# A nanobody against the C-terminal domain of a lysidine-tRNA(Ile) synthetase-like protein

A site that mixes hydrophobic and charged side chains asks a binder to bury the former without leaving the latter cut off from water or a polar partner. The target here, a lysidine-tRNA(Ile) synthetase C-terminal domain-containing protein from Prevotellaceae, poses this problem across a surface of helix, strands and loops. The binder is a nanobody, with three binding loops (CDR1, CDR2 and CDR3) carried on a framework. All structures and binding outcomes are computational estimates, and none has been measured.

Target sequence: MHIPETGTYVLSDNLKLKVETEECGDRYEPSRAADCACLDASDIKFPLTLRHIQPGDRFVPFGMTGTKLVSDYLTDRKKNIFEKRAQLVLTDAQQRILWLVGERTDNRFRITPHTQRALRLTLQ

Starting nanobody: QVQLVESGGSLVQPGGSLRLSCAASGRTSFLRAMGWFRQAPGKEREFVAAIGLLPVGDNYADSAKGRFTLSRDNTKNTVYLQMNSLKPDDTAVYYCAAYSLLVRSGRLDNQTYWGQGTQVTVSS

Predicted starting complex, target first:
């Protein structure tokens, strides 16, 4: 699925992805809820792509160091093969994984005190 | 909660065909994926086929490609596995599986459901 711009995208019955940008004020507080991801938008370019995981997918889990295979990350969280098969990722125009949807954001896009614009992703 | 009921397992000769069905009941409006796994005696449960959240990609294990066809009856929350050109190696208990994802404010509730299994035996 391609996500060419901000908006609300229907994934299935009773499941939507809302994609929005917002300006970061001095006291921006990113959401830590599982249904939301807040990312530093300064280096993120549309279109985004929403897809299932693929063999060899890698990301840097939020709060961790170094690159990790998505498959290994999910195994460490005790996901079975069916759950892994169902797992979505959101990628940017450069095919970098931004968010393991509902599980973990990529640390490379974390909000910092210097962040001016955030990408806010919400499951509804 | 969701209940899954498989049917259609039988004894067949090599080269024969079977059609498995799995009917889901209960809180089915939050199901995001349904599929089939199998387990042969003394082996680990393995993926066979699934329909995921997005209508993209190959939903078949390599062992099933070209011989098995997955289909869905959207009006009845039922998936079917048409199995052709059956081989003795296809002998297993076939399990229906379903994945639910409920978005609540601030969290995601997910659950994997399994059926009781239906026996498929391919014997010369």
């Amino acid at each position: 699925m391609h996500i060419p711009e901000t908006g609300t995208y229907v994934l299935s019955d009773n499941l939507k992805l809302k994609v929005e940008t917002e300006e970061c004020g001095d006291r921006y507080e990113p959401s830590r809820a599982a249904d939301c991801a807040c990312l530093d938008a300064s280096d993120i370019k549309f279109p985004l792509t929403l897809r299932h995981i693929q063999p060899g997918d890698r990301f840097v889990p939020f709060g961790m160091t170094g690159t990790k295979l998505v498959s290994d990350y999910l195994t460490d969280r005790k996901k079975n093969i069916f759950e892994k098969r169902a797992q979505l990722v959101l990628t940017d125009a450069q095919q970098r994984i931004l968010w393991l949807v509902g599980e973990r954001t990529d640390n490379r896009f974390r909000i910092t005190p210097h962040t001016q614009r955030a990408l806010r992703l919400t499951l509804q | 909660q969701v209940q899954l009921v498989e049917s259609g397992g039988s004894l067949v000769q090599p080269g024969g065909s079977l059609r498995l069905s799995c009917a889901a009941s209960g809180r089915t409006s939050f199901l995001r994926a349904m599929g089939w796994f199998r387990q042969a005696p003394g082996k680990e449960r393995e993926f066979v086929a699934a329909i995921g959240l997005l209508p993209v990609g190959d939903n078949y294990a390599d062992s099933a490609k070209g011989r098995f066809t997955l289909s869905r009856d959207n009006t009845k929350n039922t998936v079917y596995l048409q199995m052709n050109s059956l081989k003795p190696d296809d002998t297993a208990v076939y399990y229906c599986a379903a994945y639910s994802l409920l978005v609540r404010s601030g969290r995601l509730d997910n659950q994997t459901y399994w059926g009781q299994g239906t026996q498929v035996t391919v014997s010369s």

Numbering is sequential along each chain and follows no antibody convention. Each trial mutates the best design so far, the incumbent, and is judged against it.

## The rim of the interface

The first trial combines asparagine 59 to leucine in CDR2 with arginine 104 to lysine in CDR3, and the variant is predicted to bind more weakly. Asn59 has no stable partner on the target, and Arg104 only grazes the target's Asp35. The variant cannot be placed reliably, so the contacts neither explain the loss nor show which mutation causes it.

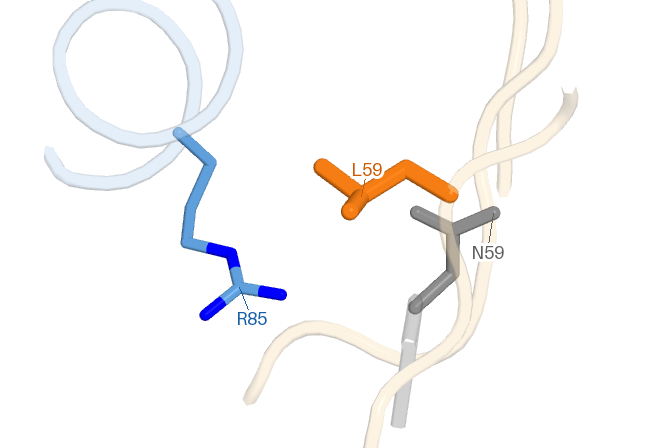
Asparagine 59 to leucine near target Arg85, with the old side chain in gray, the new one in orange and the target's residues in blue. The close-ups each come from a single predicted structure, whose polar contacts are dashed; some don't hold up in repeat predictions, and the text doesn't count them.

Arginine 107 to lysine, in CDR3, is predicted to be tolerated, with no clear gain or loss. Either side chain merely brushes the target's Ala34 and Asp35. The exchange keeps the positive charge, and the site appears to have no special need for arginine. The starting design remains the incumbent.

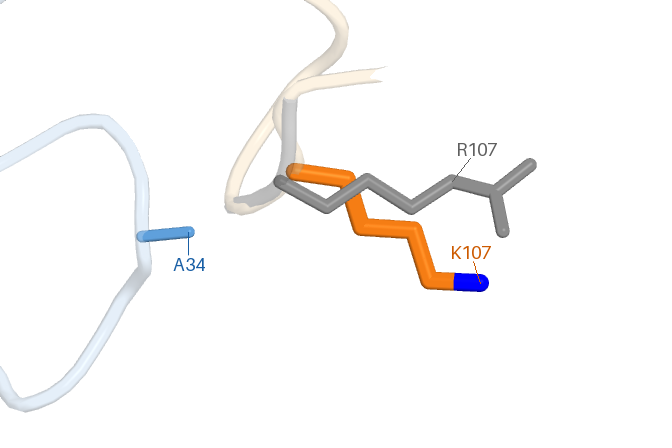
Arginine 107 to lysine, beside target Ala34.

Phenylalanine 30 to glycine, in CDR1, gives a better predicted binder and is carried forward. Neither residue holds a steady contact with the target, but the nanobody shifts. Its Phe47 and Ala50 come to rest against target Phe82, and its Leu54 trades target Leu50 for Arg85. Meanwhile binder Leu53 leaves target Leu88, and binder Arg32 loses its hydrogen bond to the backbone of target Asn14. The benefit is probably indirect, with the small, flexible glycine letting the loop settle differently.

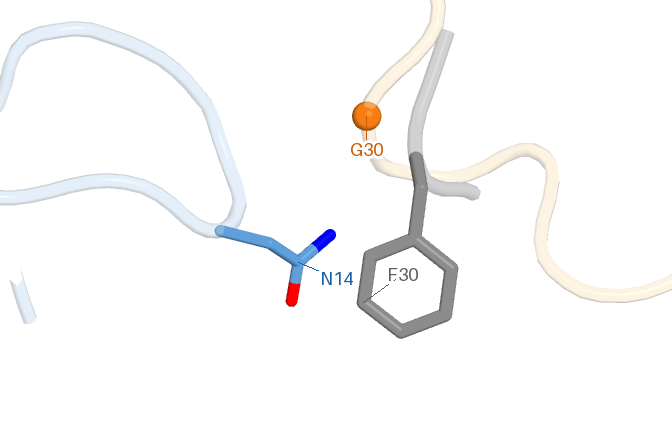
Phenylalanine 30 to glycine, with target Asn14.

## Packing by CDR3 and the approach to the target helix

Leucine 101 to tyrosine, in CDR3, is strongly disfavored by the calculation. The leucine lies against target Leu15, and tyrosine keeps that contact while also reaching target Leu123. Elsewhere, binder Phe47 parts from target Phe82, and binder Asn110 loses its hydrogen bond to target Glu103. A larger ring with a polar tip may fit among these leucines only by disturbing other parts of the interface.

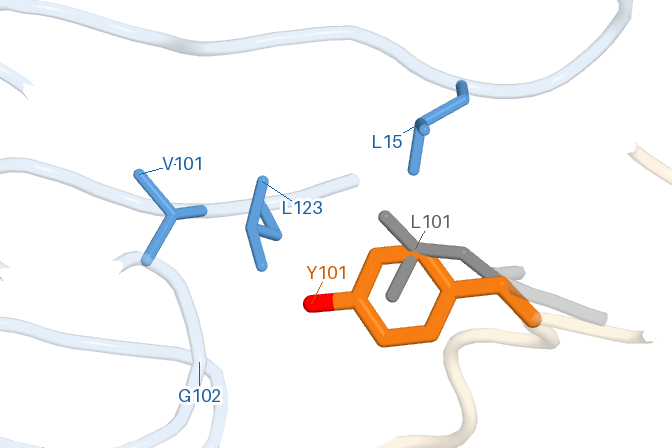
Leucine 101 to tyrosine, among target Leu15, Val101, Gly102 and Leu123.

With leucine 108 to phenylalanine, also in CDR3, the nanobody is predicted to bind more weakly. In the incumbent, Leu108 rests on the target loop at Ala34 and Asp35. The ring extends that contact to target Gly102 and Leu123, but binder Phe47 again loses target Phe82. Touching more residues need not mean a better fit, and a flat ring may match this surface less well than a branched chain.

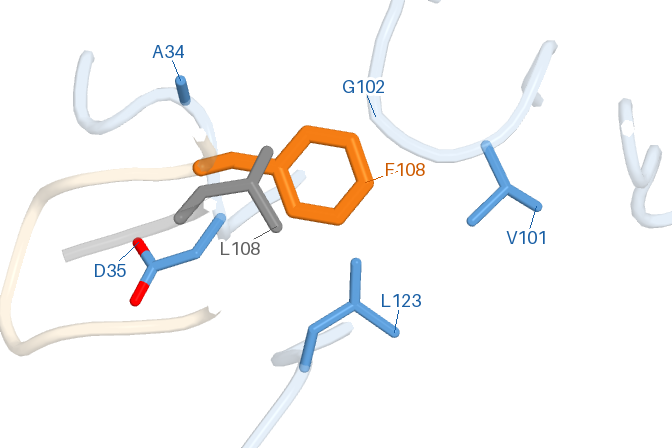
Leucine 108 to phenylalanine, with target Ala34, Asp35, Val101, Gly102 and Leu123.

Glycine 35 to proline, at the end of CDR1, is predicted to be severely damaging. The glycine lies just within reach of target Phe82, and the variant has no dependable modelled placement. Proline adds bulk, restricts the backbone and removes its amide hydrogen, any of which could distort the nanobody where it faces the helix.

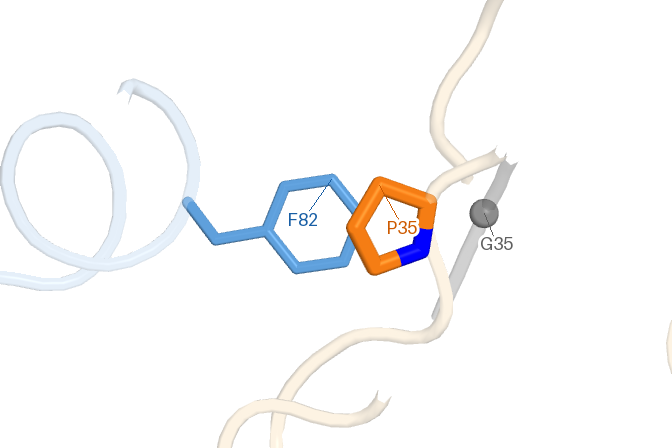
Glycine 35 to proline near target Phe82, with the variant laid onto the earlier design's pose.

Changing aspartate 58 to asparagine in CDR2 yields a poorer predicted binder. Asp58 lies against target Arg85 and hydrogen-bonds to it through its own backbone, whereas Asn58 makes no lasting contact. Binder Leu54 also leaves that arginine, and the backbone of binder Thr112 loses its bond to target Glu83, although binder Arg32 gains contact with target Leu15. Since the two side chains are close in shape, the negative charge may be what keeps the loop near the arginine.

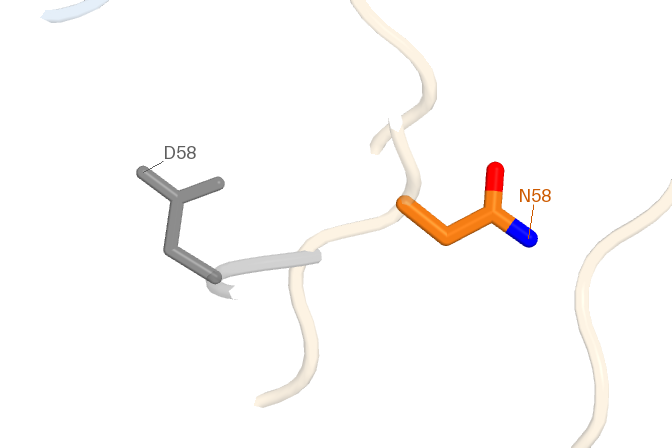
Aspartate 58 to asparagine, with the old binder laid onto the new pose and no target residue close enough to draw.

Threonine 112 to serine, in CDR3, leaves predicted binding about the same and is not adopted. Both residues hydrogen-bond to target Asn80 and Glu83, though the backbone bond to Glu83 gives way to packing. Binder Trp114 meets target Ile81 and Phe82 as binder Phe47 and Ala50 withdraw from that patch, and the backbone of binder Gly106 gains a bond to target Asp35. With the hydroxyl preserved, the methyl group seems dispensable.

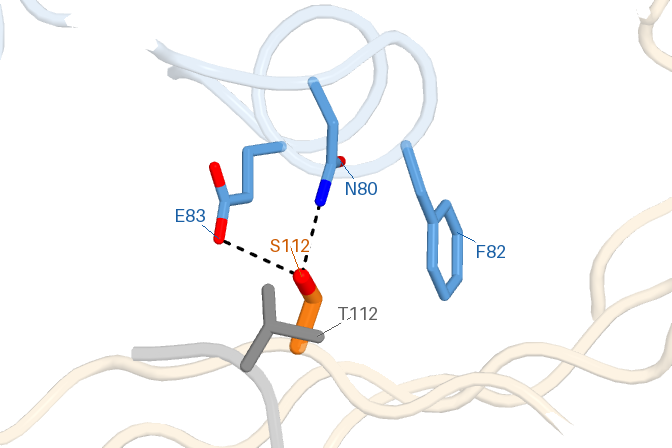
Threonine 112 to serine, with target Asn80, Phe82 and Glu83.

## The loops facing the target strands

Together, leucine 101 to histidine and leucine 108 to isoleucine are predicted to weaken binding greatly. In the incumbent, the first leucine covers target Leu15 and the second meets target Ala34 and Asp35; the variant finds no convincing position. Histidine brings polarity to a hydrophobic contact, and isoleucine moves a branch next to the backbone. Either could be costly, and this trial does not separate them.

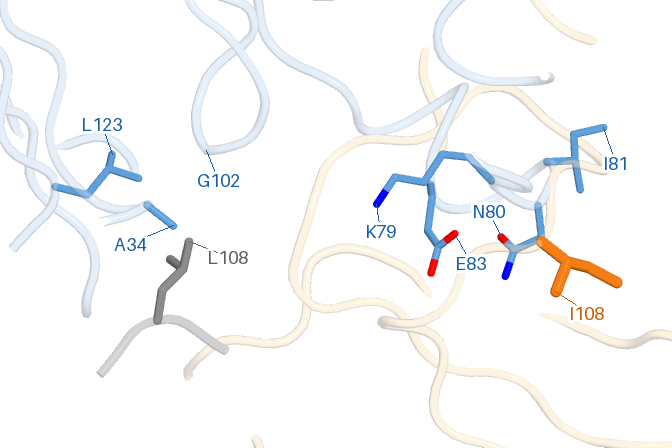
Leucine 108 to isoleucine, with the variant laid onto the earlier design's pose, among target residues including Ala34, Asn80, Glu83, Gly102 and Leu123.

The calculation disfavors the pairing of serine 29 to glutamate in CDR1 with leucine 54 to arginine in CDR2. Where Ser29 only skims target Asn14, Glu29 lies against it and bonds to it through its backbone. Leu54 touches target Arg85, but Arg54 meets target His52 instead, perhaps because like charges repel. Binder Phe47 also loses target Phe82, and binder Thr112 its backbone bond to target Glu83. Neither mutation can be blamed individually.

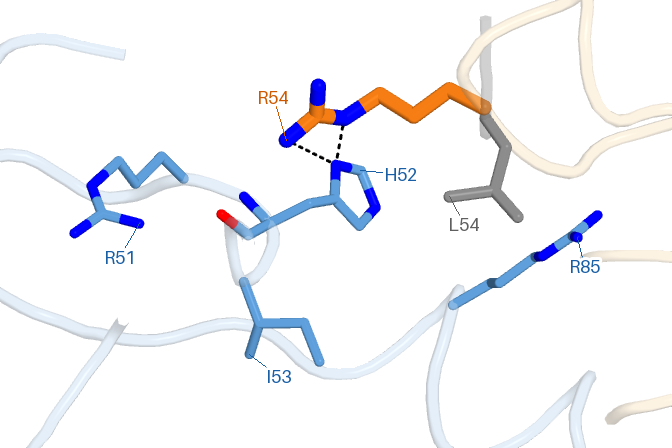
Leucine 54 to arginine, with target Arg51, His52, Ile53 and Arg85.

Valine 103 to tyrosine, in CDR3, makes a far poorer predicted binder. The compact valine sits against Leu123 and Gln124 at the end of a target strand. No trustworthy arrangement emerges with tyrosine, which suggests that there is too little room for a long aromatic side chain.

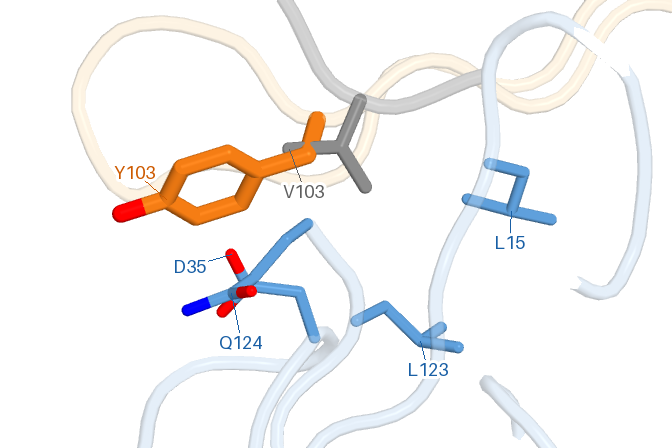
Valine 103 to tyrosine, with target Leu15, Asp35, Leu123 and Gln124.

After leucine 108 to threonine, the nanobody is predicted to bind much more weakly. Leucine covers target Ala34 and Asp35, while the variant's placement is too uncertain to assign contacts. Threonine is shorter, polar and branched near the backbone, so it may fail to fill the same space. Taken with the phenylalanine result, this points to a preference for leucine's size and shape as well as its hydrophobicity.

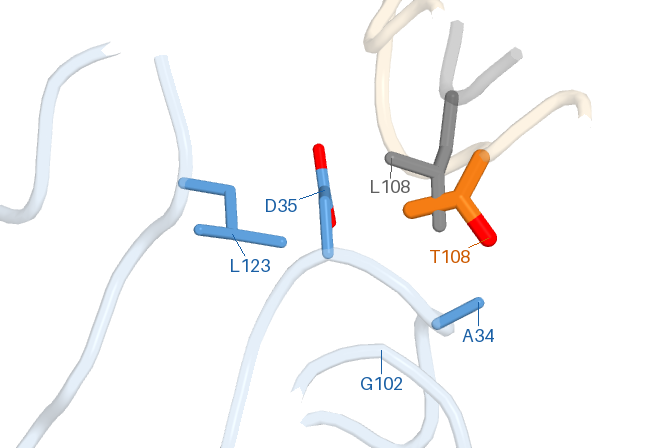
Leucine 108 to threonine, with target Ala34, Asp35, Gly102 and Leu123.

Aspartate 109 to valine, at the neighboring position, is predicted to be highly damaging. Asp109 has no persistent target contact and the variant cannot be positioned with confidence, so the contacts offer no explanation. One possibility is that the aspartate supports the conformation of CDR3.

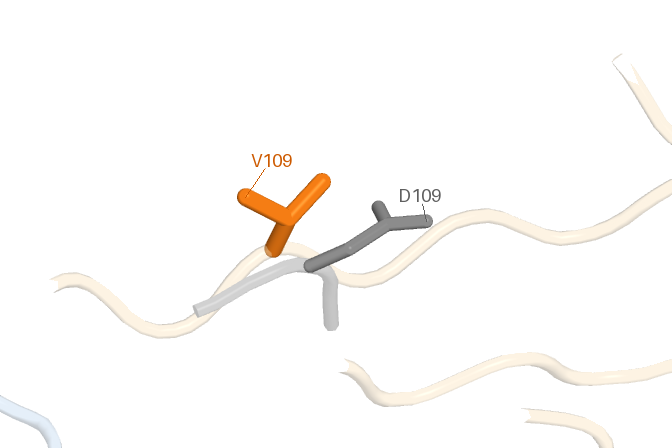
Aspartate 109 to valine, with no target residue near enough to be shown.

## The CDR1 and CDR2 surface

A variant carrying serine 29 to threonine and proline 55 to phenylalanine is predicted to bind more tightly, and becomes the incumbent. Position 29 stays marginal, with threonine grazing target Asp13 as well as Asn14. In CDR2, Pro55 has no regular partner, whereas Phe55 lies against Phe82 and Arg85 of the target helix, and binder Phe47 gives up its own contact with Phe82. An aromatic ring suits both another ring and the flat face of an arginine. That makes Phe55 a plausible source of the gain, but neither mutation is tested alone.

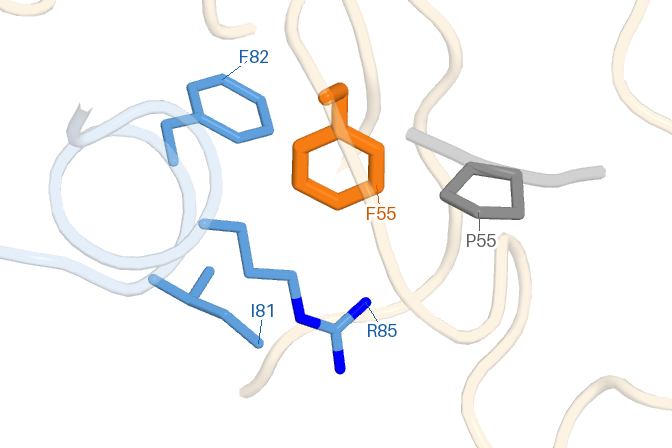
Proline 55 to phenylalanine near target Ile81, Phe82 and Arg85, with the old binder laid onto the new pose.

Leucine 53 to phenylalanine, in the same loop, is disfavored by the calculation. Leu53 makes only glancing contact with target Ser12, while the new ring reaches target Phe82, Arg85 and Ala86. Binder Phe55 already occupies much of this patch, so the two rings may compete for it.

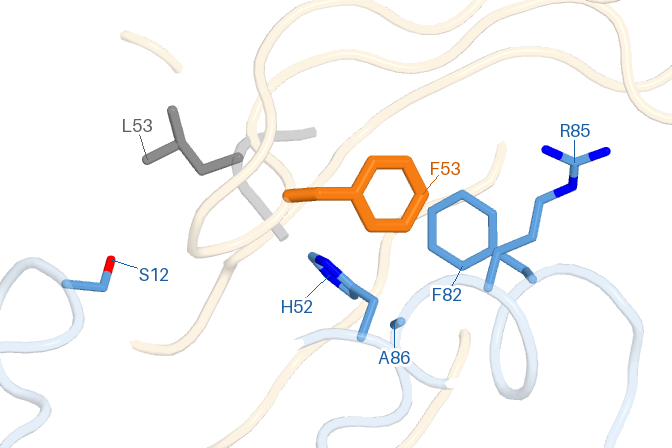
Leucine 53 to phenylalanine, with target Ser12, His52, Phe82, Arg85 and Ala86.

Arginine 32 to phenylalanine, in CDR1, produces a much poorer predicted binder. The arginine hydrogen-bonds to target Ser12 and the backbone of Asp13 while leaning on Leu15. Phenylalanine contacts target Leu11, Ser12 and Leu15 but cannot supply those bonds, and binder Thr112 also loses its bond to target Asn80. New packing by binder Phe47, Leu53 and Leu54 does not compensate. This polar turn of the target appears to need a hydrogen-bond donor.

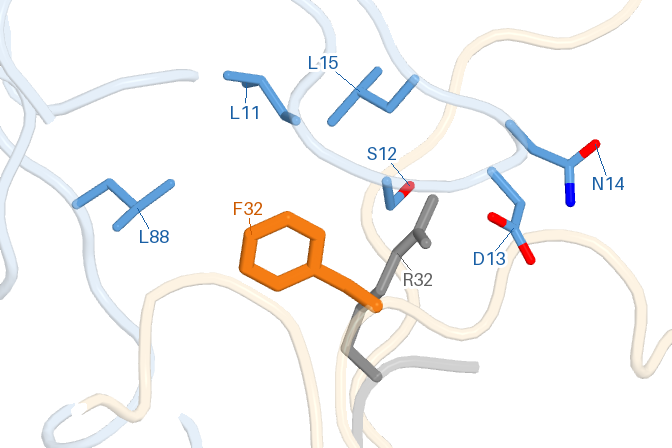
Arginine 32 to phenylalanine, with target Leu11, Ser12, Asp13, Asn14, Leu15 and Leu88.

## Polar and aliphatic side chains of CDR3

Asparagine 110 to threonine is predicted to be advantageous, and joins the incumbent. Asn110 hydrogen-bonds to target Glu103, whereas Thr110 only just reaches target Glu83, so the local contacts do not explain the gain. Farther away, binder Leu53 gains a backbone bond to target His52 and contact with Leu88, and binder Phe47 moves from target Ile81 to Arg85. Binder Arg32 loses its bond to target Ser12, and binder Ala50 leaves target Phe82. The benefit may lie in this wider resettling.

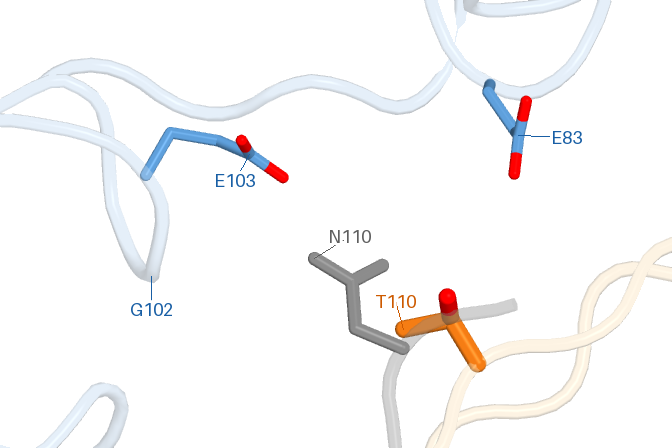
Asparagine 110 to threonine, with target Glu83, Gly102 and Glu103.

With valine 103 to leucine, the design is predicted to bind far more weakly. Leucine keeps the contacts with target Leu123 and Gln124 and adds Leu15. However, binder Phe55 loses target Ala86, binder Thr112 stops packing against target Asn80, and the backbone of binder Gly106 loses its bond to target Asp35. As with tyrosine, extra bulk here seems to push the nanobody out of place.

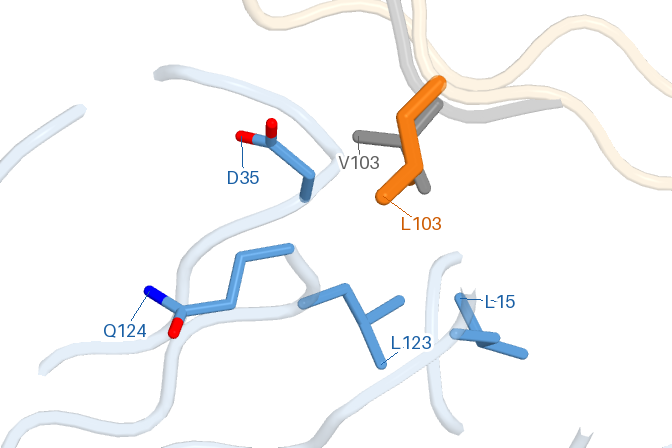
Valine 103 to leucine, with target Leu15, Asp35, Leu123 and Gln124.

## The interface as a whole

The best design overall carries serine 29 to threonine, phenylalanine 30 to glycine, proline 55 to phenylalanine and asparagine 110 to threonine. It is a far better predicted binder than the starting nanobody, and its interface is modelled with confidence.

Final nanobody: QVQLVESGGSLVQPGGSLRLSCAASGRTTGLRAMGWFRQAPGKEREFVAAIGLLFVGDNYADSAKGRFTLSRDNTKNTVYLQMNSLKPDDTAVYYCAAYSLLVRSGRLDTQTYWGQGTQVTVSS

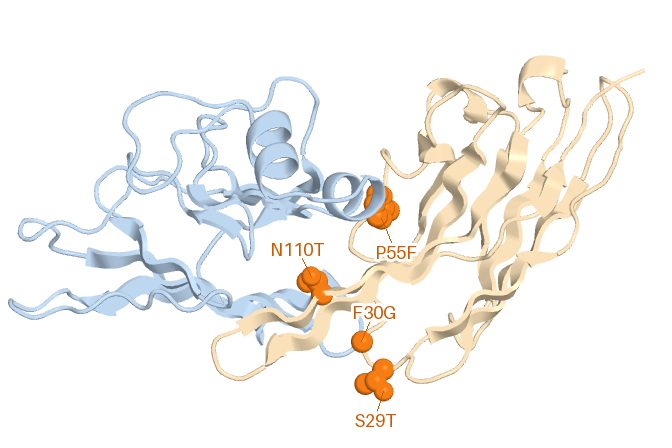
The whole final complex, with the target in pale blue, the binder in pale orange and the side chains that differ from the start as orange spheres.

On the target helix, the predictions favor a largely aromatic cover. Target Phe82 is surrounded by binder Ala33, Phe37, Phe55, Ala97, Tyr99, Thr112 and Trp114, so the framework contributes alongside the loops. Binder Phe47 and Phe55 meet target Arg85, but a further ring at binder position 53 is disfavored.

On the target strands and adjoining loops, the predictions favor aliphatic side chains of closely matched size: leucines at binder positions 53 and 54 against target Leu88, leucine at 101 against Leu15, valine at 103 against Leu123 and Gln124, and leucine at 108 over Ala34 and Asp35. The favored polar residues on the binder are arginine at 32, bonding to the backbone of target Asp13, aspartate at 58, which in the final model bonds to target His52, and threonine or serine at 112, beside target Asn80.

Binder positions with little direct contact also matter in the calculation, which favors glycine at 30 and 35, aspartate at 109 and threonine at 110. It argues against enlarging the side chains at 101, 103 or 108, placing threonine at 108, or exchanging the hydrogen bonds of Arg32 for hydrophobic packing. Added bulk accompanies a predicted gain only where the original residues hardly engage the target.